User: The target is the CRISPR type III-B/RAMP module-associated protein Cmr5, from Bacillota: MSKTLEQERAADALQKVKEVRQERKDLLIEYSSYAKSLPATILANGLGQAAATLLAKAKDNKKDAHYILYTHLREWLCSDREVVPYNKGEDLMEAITSNDRNAYIRAQAEALAWLQWLKKFAAAYLHNPEGEK
The starting nanobody is: EVQLVESGGGVVQPGGSLRLSCAASGFISDDDVMYWYRQAAGIERELIARISSKVPDKYVDSVKGRFTISRDNSENTMYLQMNSLRAEDTGLYYCAKIVILEEGLLVSIIWGQGTLVTVSS

Folding the sequences together gives this model.
Amino acid sequence: MSKTLEQERAADALQKVKEVRQERKDLLIEYSSYAKSLPATILANGLGQAAATLLAKAKDNKKDAHYILYTHLREWLCSDREVVPYNKGEDLMEAITSNDRNAYIRAQAEALAWLQWLKKFAAAYLHNPEGEK
Amino acid sequence: EVQLVESGGGVVQPGGSLRLSCAASGFISDDDVMYWYRQAAGIERELIARISSKVPDKYVDSVKGRFTISRDNSENTMYLQMNSLRAEDTGLYYCAKIVILEEGLLVSIIWGQGTLVTVSS
Repeated sequence: MSKTLEQERAADALQKVKEVRQERKDLLIEYSSYAKSLPATILANGLGQAAATLLAKAKDNKKDAHYILYTHLREWLCSDREVVPYNKGEDLMEAITSNDRNAYIRAQAEALAWLQWLKKFAAAYLHNPEGEK
Repeated sequence: EVQLVESGGGVVQPGGSLRLSCAASGFISDDDVMYWYRQAAGIERELIARISSKVPDKYVDSVKGRFTISRDNSENTMYLQMNSLRAEDTGLYYCAKIVILEEGLLVSIIWGQGTLVTVSS
């Protein structure tokens, strides 16, 4: 019965990358680029500021790749899984602002761990053109 | 297979305008997602604009309001209208198109050869 947490992170990230490829082909390049940058933004500015920036750049456009990435991050961090700090169905910004510092620290660590898989799968399956000569 | 060829590059003074063309050897439809990139010397290629039928055109902040992407599917051609050109816009400009192969298993990008834009006094 034991799926490792790394297996759960990888499975979720892969499913979300496949969703983007199948349903959001107009956004493949942008999504992949934003997924590659997001860990560094979290490390520099913290999870709360990074998530708020995704929303600000998306504005009211739910078809923007920033919004799609925000939604995917929310779905992982606000899930039924015991290992994540926020509850299923919560909005990520509401969860961040209404929970304590221990939950925030755990959420940030979990986001970074999950994003390592997400960015690798985005590069593998969405073919990010970054670095081509 | 589709091949892309850029044209319209050249030397222009700051403040000037150029219109780049990206001619496709094959069919272009509204379902295709296409891009303009540029590459300055010593820098990685930069995505500068995307055109798609399903989402609004997207521009990198440094060109927003100055560049306009468009396409004419009846001519299988995409365009980049560049106004108010600056020295920082100097570089090799590429068009690109996404190709999804093997029932969505592979994503590849078709690139043109590039057209040089030089903005100098």
Where do they meet?

Advisor: The nanobody's CDR loops and some framework residues cover the target's helical residues from Arg21 to Glu30, a loop carrying Lys63 and Asp64, and the C-terminal stretch around His127. Numbering is sequential along each chain. All structures and outcomes here are computed predictions, untested by experiment.

User: What does V107S do to the strength of the complex?

Advisor: It is predicted to weaken it. In CDR3, Val107 rests against the target's Arg21, Leu28, Leu126 and His127, with a backbone hydrogen bond to His127. The serine variant has no reliable pose, perhaps because a small polar group covers those leucines poorly. The start remains the baseline, the best design so far.

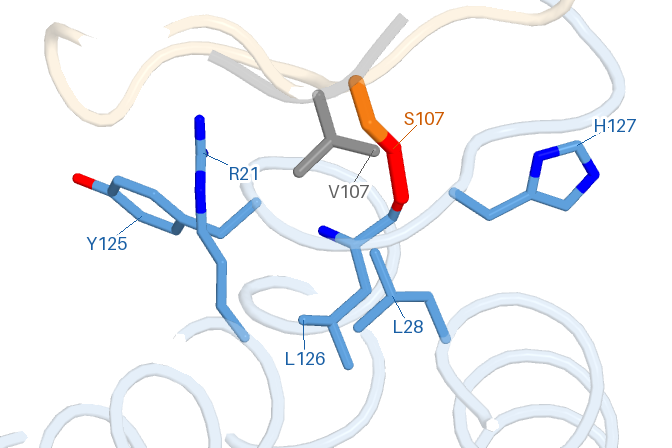
V107S, with the old side chain gray, the new one orange, and target residues including Leu28, Leu126 and His127 blue. Each close-up shows one of several predicted models, with close polar atoms joined by dashes; only those that persist from model to model count as bonds in the text.

User: Which way does I100K shift affinity?

Advisor: Downward; predicted affinity drops. CDR3's Ile100 lies against the target's Lys25, and the variant cannot be placed with confidence. Repulsion between the lysines is a plausible cause. The swap is dropped.

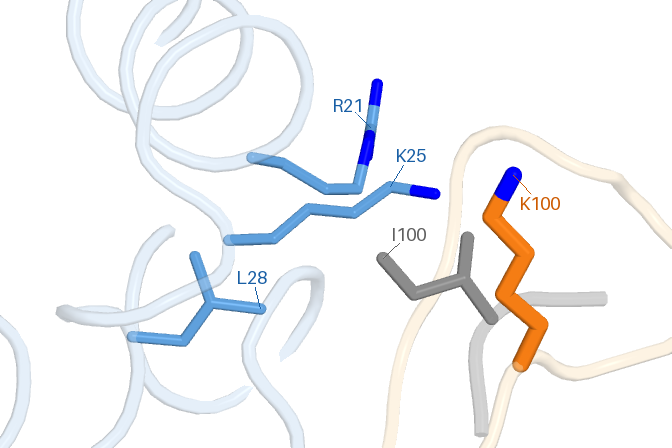
I100K beside the target's Arg21, Lys25 and Leu28.

User: Does the I98L variant lose affinity?

Advisor: No, it is predicted to gain a great deal. Ile98 in CDR3 touches the target's Leu28 and Ile29. Leucine keeps only Ile29, but the binder's Leu47, Leu101 and Leu106 now reach the target's Glu30, His127 and Tyr125, respectively. Moving the side chain's branch point may let the surrounding interface settle better. This becomes the baseline.

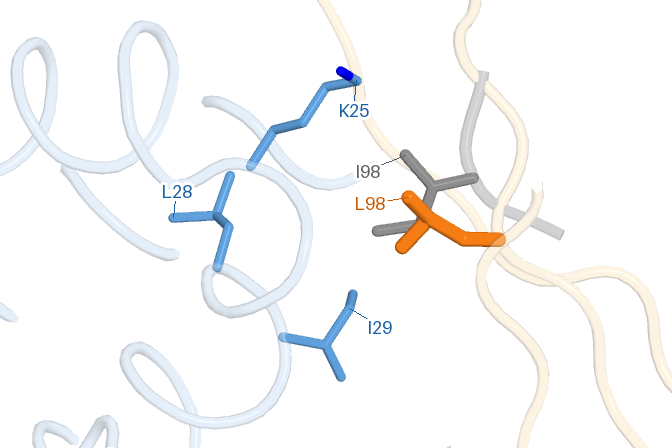
I98L with the target's Lys25, Leu28 and Ile29.

User: Would K58Y bind better or worse than that baseline?

Advisor: Far worse, by prediction. Lys58 in CDR2 forms a salt bridge with the target's Asp64. Tyrosine replaces that charge with a bulky ring, and no dependable pose emerges, so lysine stays.

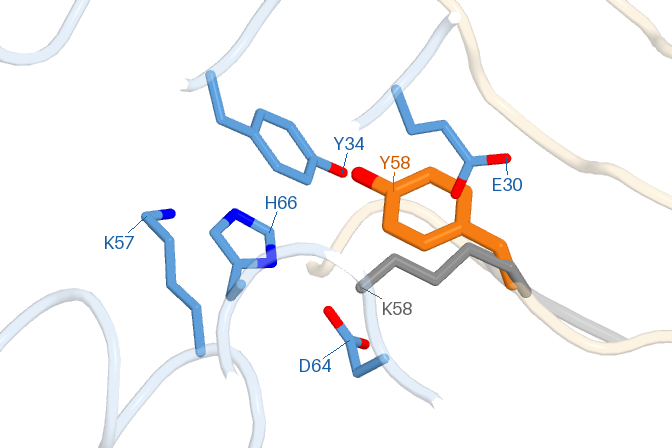
K58Y near the target's Glu30, Tyr34 and Asp64.

User: Will K58F let the binder engage more strongly?

Advisor: No, it is expected to engage much less strongly, and is set aside. Phenylalanine also forfeits the bridge to the target's Asp64 and leaves the pose uncertain. Both rings fare badly, suggesting that bulk or lost charge matters more than tyrosine's hydroxyl.

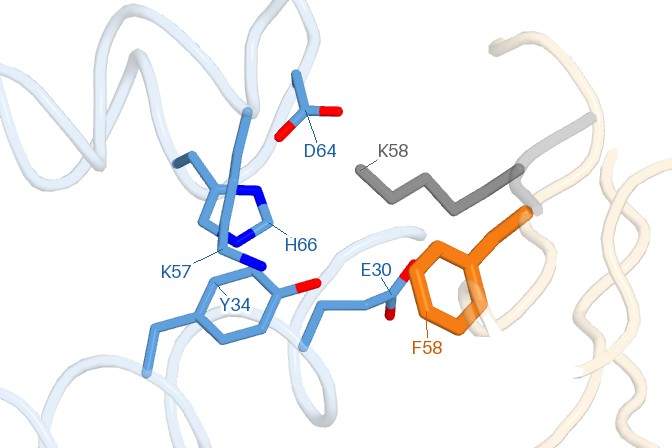
K58F near the target's Glu30, Tyr34 and Asp64.

User: Does S52I weaken the interaction?

Advisor: Yes, the modelled interaction weakens sharply. CDR2's Ser52 hydrogen-bonds to the target's Asp26. Isoleucine cannot, and may crowd the carboxylate with hydrocarbon, though its placement is unresolved. Serine stays.

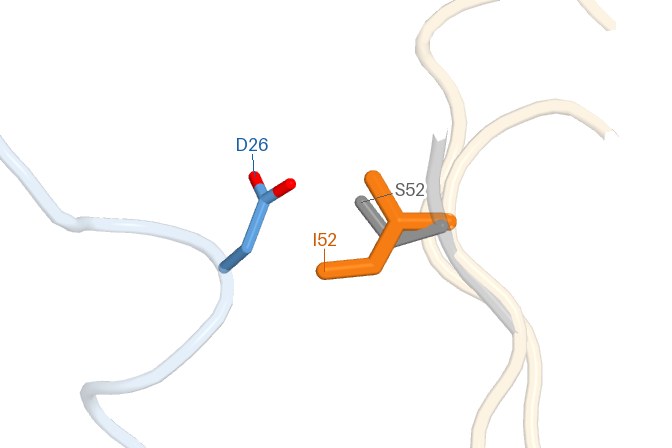
S52I beside the target's Asp26.

User: What does G104E do to the strength of the complex?

Advisor: It strengthens it in the prediction. Gly104 in CDR3 makes a backbone hydrogen bond to the target's Arg21, whereas glutamate has no lasting partner. The binder's Leu98 gains the target's Leu28, and its Ile109 gains His127. Meanwhile, binder Leu101 leaves His127, and binder Leu106 and Val107 lose their packing and backbone bond, respectively, to the target's Tyr125. These mixed changes do not clearly explain the gain, but Glu104 joins Leu98 in the baseline.

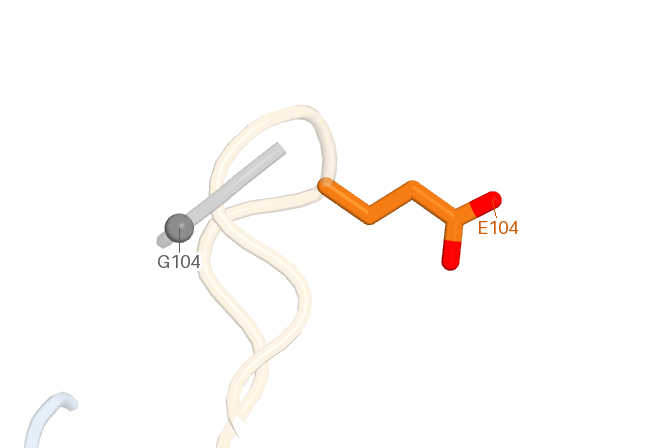
G104E, with no target residue near enough to draw.

User: Which way do D31Y, P56S, L98M and I100V together shift affinity?

Advisor: Steeply downward, as computed. In the baseline, CDR1's Asp31 grazes the target's Lys25 and CDR2's Pro56 leans on its Lys63. In CDR3, Leu98 covers the target's Leu28 and Ile29, and Ile100 meets its Lys25. The variant has no trustworthy pose, and no single swap can be blamed. None is kept.

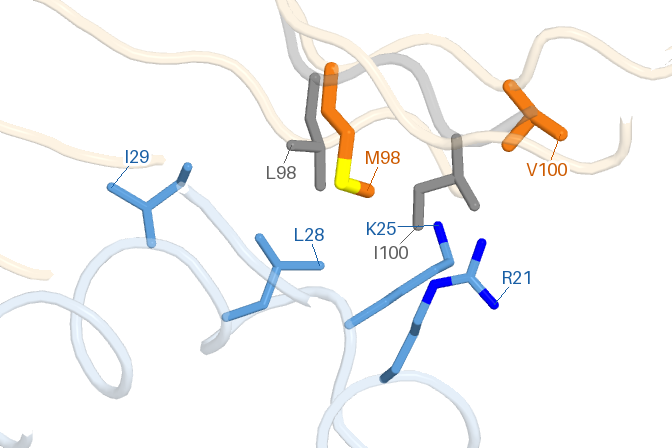
L98M and I100V with the target's Lys25, Leu28 and Ile29.

User: Does the R50Y variant lose affinity?

Advisor: Yes, the predicted loss is large. Arg50 in CDR2 makes a salt bridge with the target's Glu30 and a hydrogen bond to its Asp26 backbone. Tyrosine yields no convincing pose, probably because this acidic patch suits a long, positive side chain. Arginine stays.

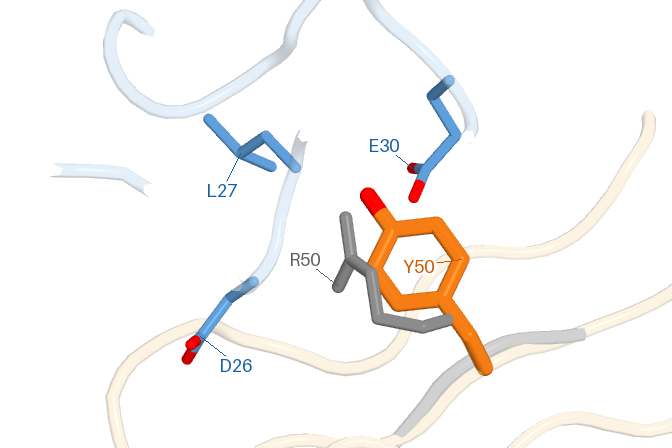
R50Y with the target's Asp26, Leu27 and Glu30.

User: Would Y35L bind better or worse than the baseline?

Advisor: Much worse is the prediction, so tyrosine is retained. CDR1's Tyr35 sits against the target's Ile29, and with leucine the arrangement becomes uncertain. Hydrophobicity alone seems insufficient; the ring's reach or flat face may matter.

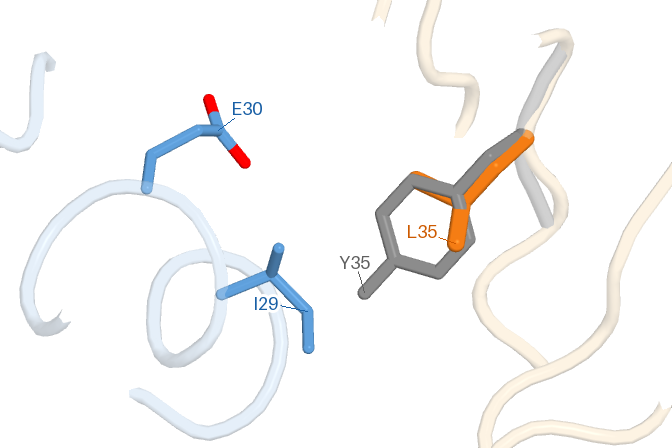
Y35L beside the target's Ile29 and Glu30.

User: Will V33A let the binder engage more strongly?

Advisor: No, computed binding is far weaker. Val33 in CDR1 presses against the target's Asp26. Trimming it to alanine may leave a gap, although there is no firm pose to show one. The baseline holds.

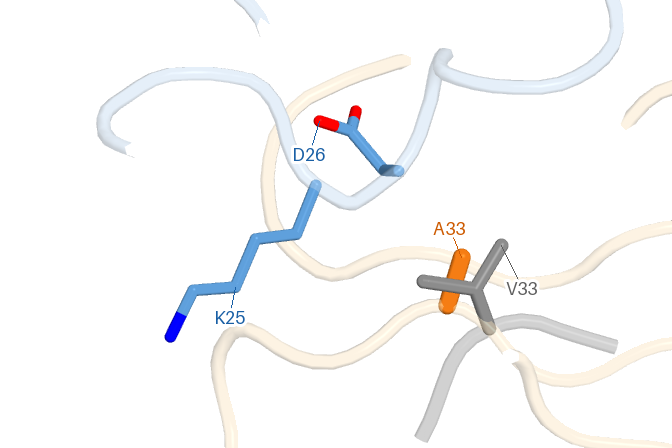
V33A beside the target's Lys25 and Asp26.

User: Does a step combining S53T, K54N, P56S and L105Q weaken the interaction?

Advisor: Yes, it is predicted to weaken it greatly. In CDR2, Ser53 brushes the target's Asp26, Lys54 lies against that aspartate, and Pro56 meets the target's Lys63. CDR3's Leu105 only skims the target's Arg21. The variant's contacts cannot be established, nor the swaps' effects separated, and all are discarded.

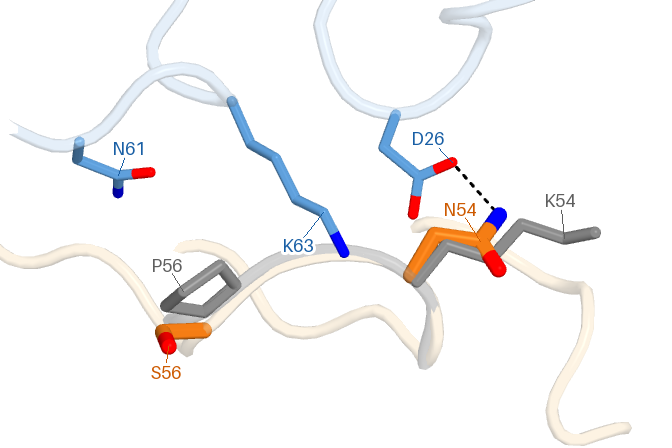
K54N and P56S with the target's Asp26, Asn61 and Lys63.

User: What does K54Y do to the strength of the complex?

Advisor: It weakens the modelled complex severely. The binder's Lys54 rests on the target's Asp26, while the tyrosine variant finds no settled position. A flexible, positive side chain may suit that acid even without a salt bridge. Lysine stays.

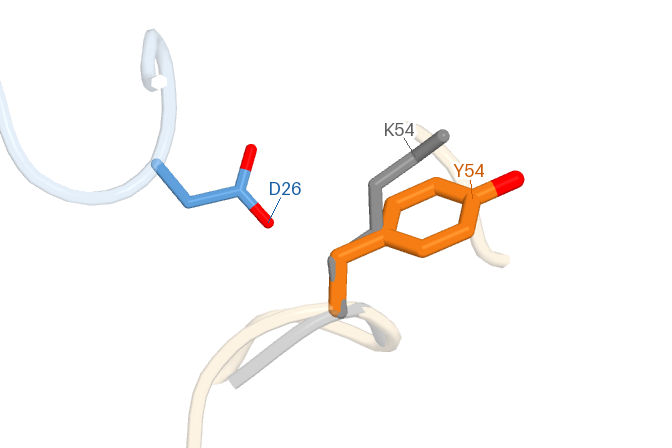
K54Y beside the target's Asp26.

User: Which way does D31L shift affinity?

Advisor: Downward; affinity is expected to fall. The binder's Asp31 lightly touches the target's Lys25, and leucine grazes Asp26 instead. Elsewhere, binder Leu47 and Pro56 lose the target's Glu30 and Lys63, respectively. Removing a negative charge near Lys25 may contribute, but such faint contacts explain little. Aspartate is kept.

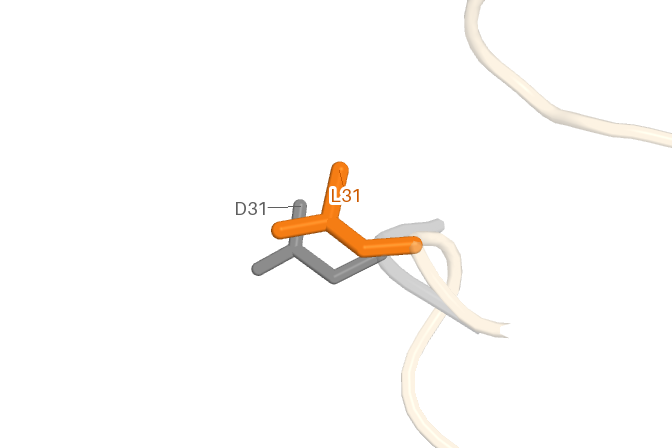
D31L, with no target residue close enough to show.

User: Does a variant with K58N, I100D, E104G and I109L lose affinity?

Advisor: No, it gains predicted affinity and becomes the baseline. At binder position 58, the salt bridge to the target's Asp64 gives way to a hydrogen bond with Glu30. The new Asp100 still lies against the target's Lys25 and adds a salt bridge to it. Restored Gly104 just brushes the target's Arg21. CDR3's Leu109 keeps the target's Ile29 but gives up His127 and Glu132.

The pose also shifts: binder Leu98 trades the target's Leu28 for Lys25, while binder Leu101 and Leu105 pick up His127 and Tyr125, respectively. Charge pairing at position 100 would fit the earlier I100K result, but this step cannot assign credit to any one swap.

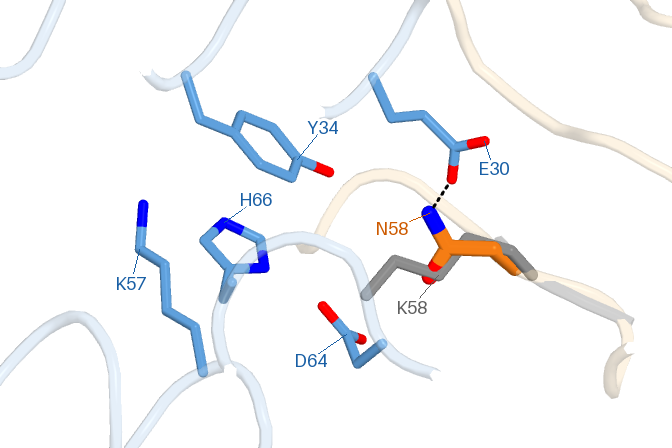
K58N near the target's Glu30, Tyr34 and Asp64.

User: Would V55A bind better or worse than this baseline?

Advisor: Far worse, according to the prediction. CDR2's Val55 touches the target's Leu27 and Lys63, spanning helix and loop. Alanine holds no consistent contact and the binder shifts, suggesting that valine's bulk helps seat it. Valine stays.

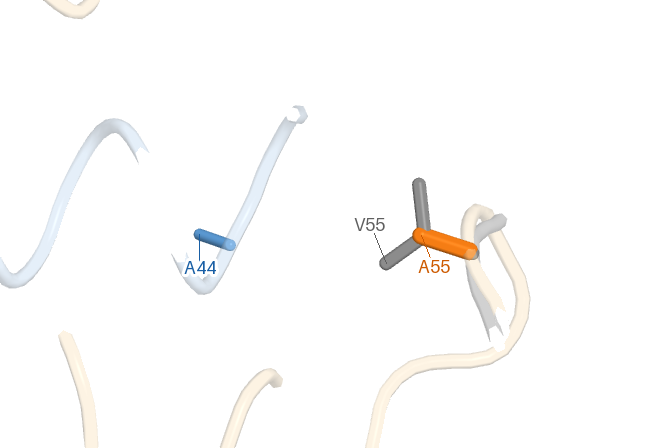
V55A with the target's Ala44.

User: Which design comes out best overall?

Advisor: The one carrying K58N, I98L, I100D and I109L, with position 104 back to glycine. It is predicted to bind far better than the start, with moderate confidence in the modelled interface.

Its sequence is: EVQLVESGGGVVQPGGSLRLSCAASGFISDDDVMYWYRQAAGIERELIARISSKVPDNYVDSVKGRFTISRDNSENTMYLQMNSLRAEDTGLYYCAKLVDLEEGLLVSLIWGQGTLVTVSS

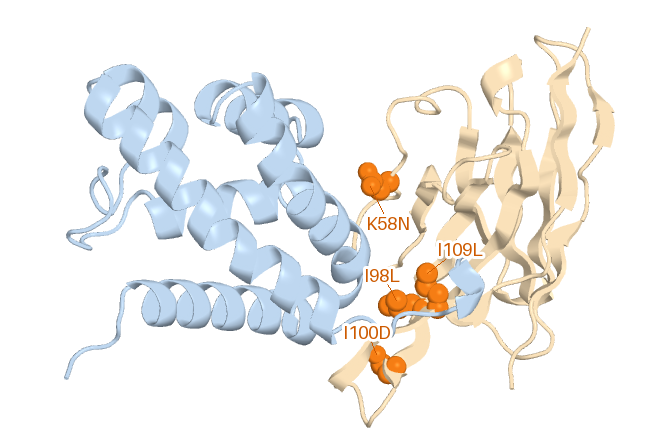
The whole complex, with the target pale blue, the binder pale orange, and side chains that differ from the start as orange spheres.

User: What does this target want from a binder?

Advisor: The predictions favor well-shaped hydrophobic cover over the target's Leu28, Ile29 and Leu126, supplied by the binder's Tyr35, Leu98 and Val107. Leucine over isoleucine at 98 is the clearest single gain.

Around the target's acidic Asp26 and Glu30, they favor positive Arg50 and Lys54 on the binder, a small hydrogen-bonding Ser52, and Val33 for packing. Nearby, binder Val55 fills the space between the target's Leu27 and Lys63. An aspartate at 100 facing the target's Lys25, asparagine at 58 and leucine at 109 are supported only as a group, together with the return to Gly104.

They disfavor aromatic rings at binder positions 50, 54 and 58, a positive charge at 100, isoleucine at 52, leucine at 31 or 35, and shrinking the valines at 33, 55 and 107.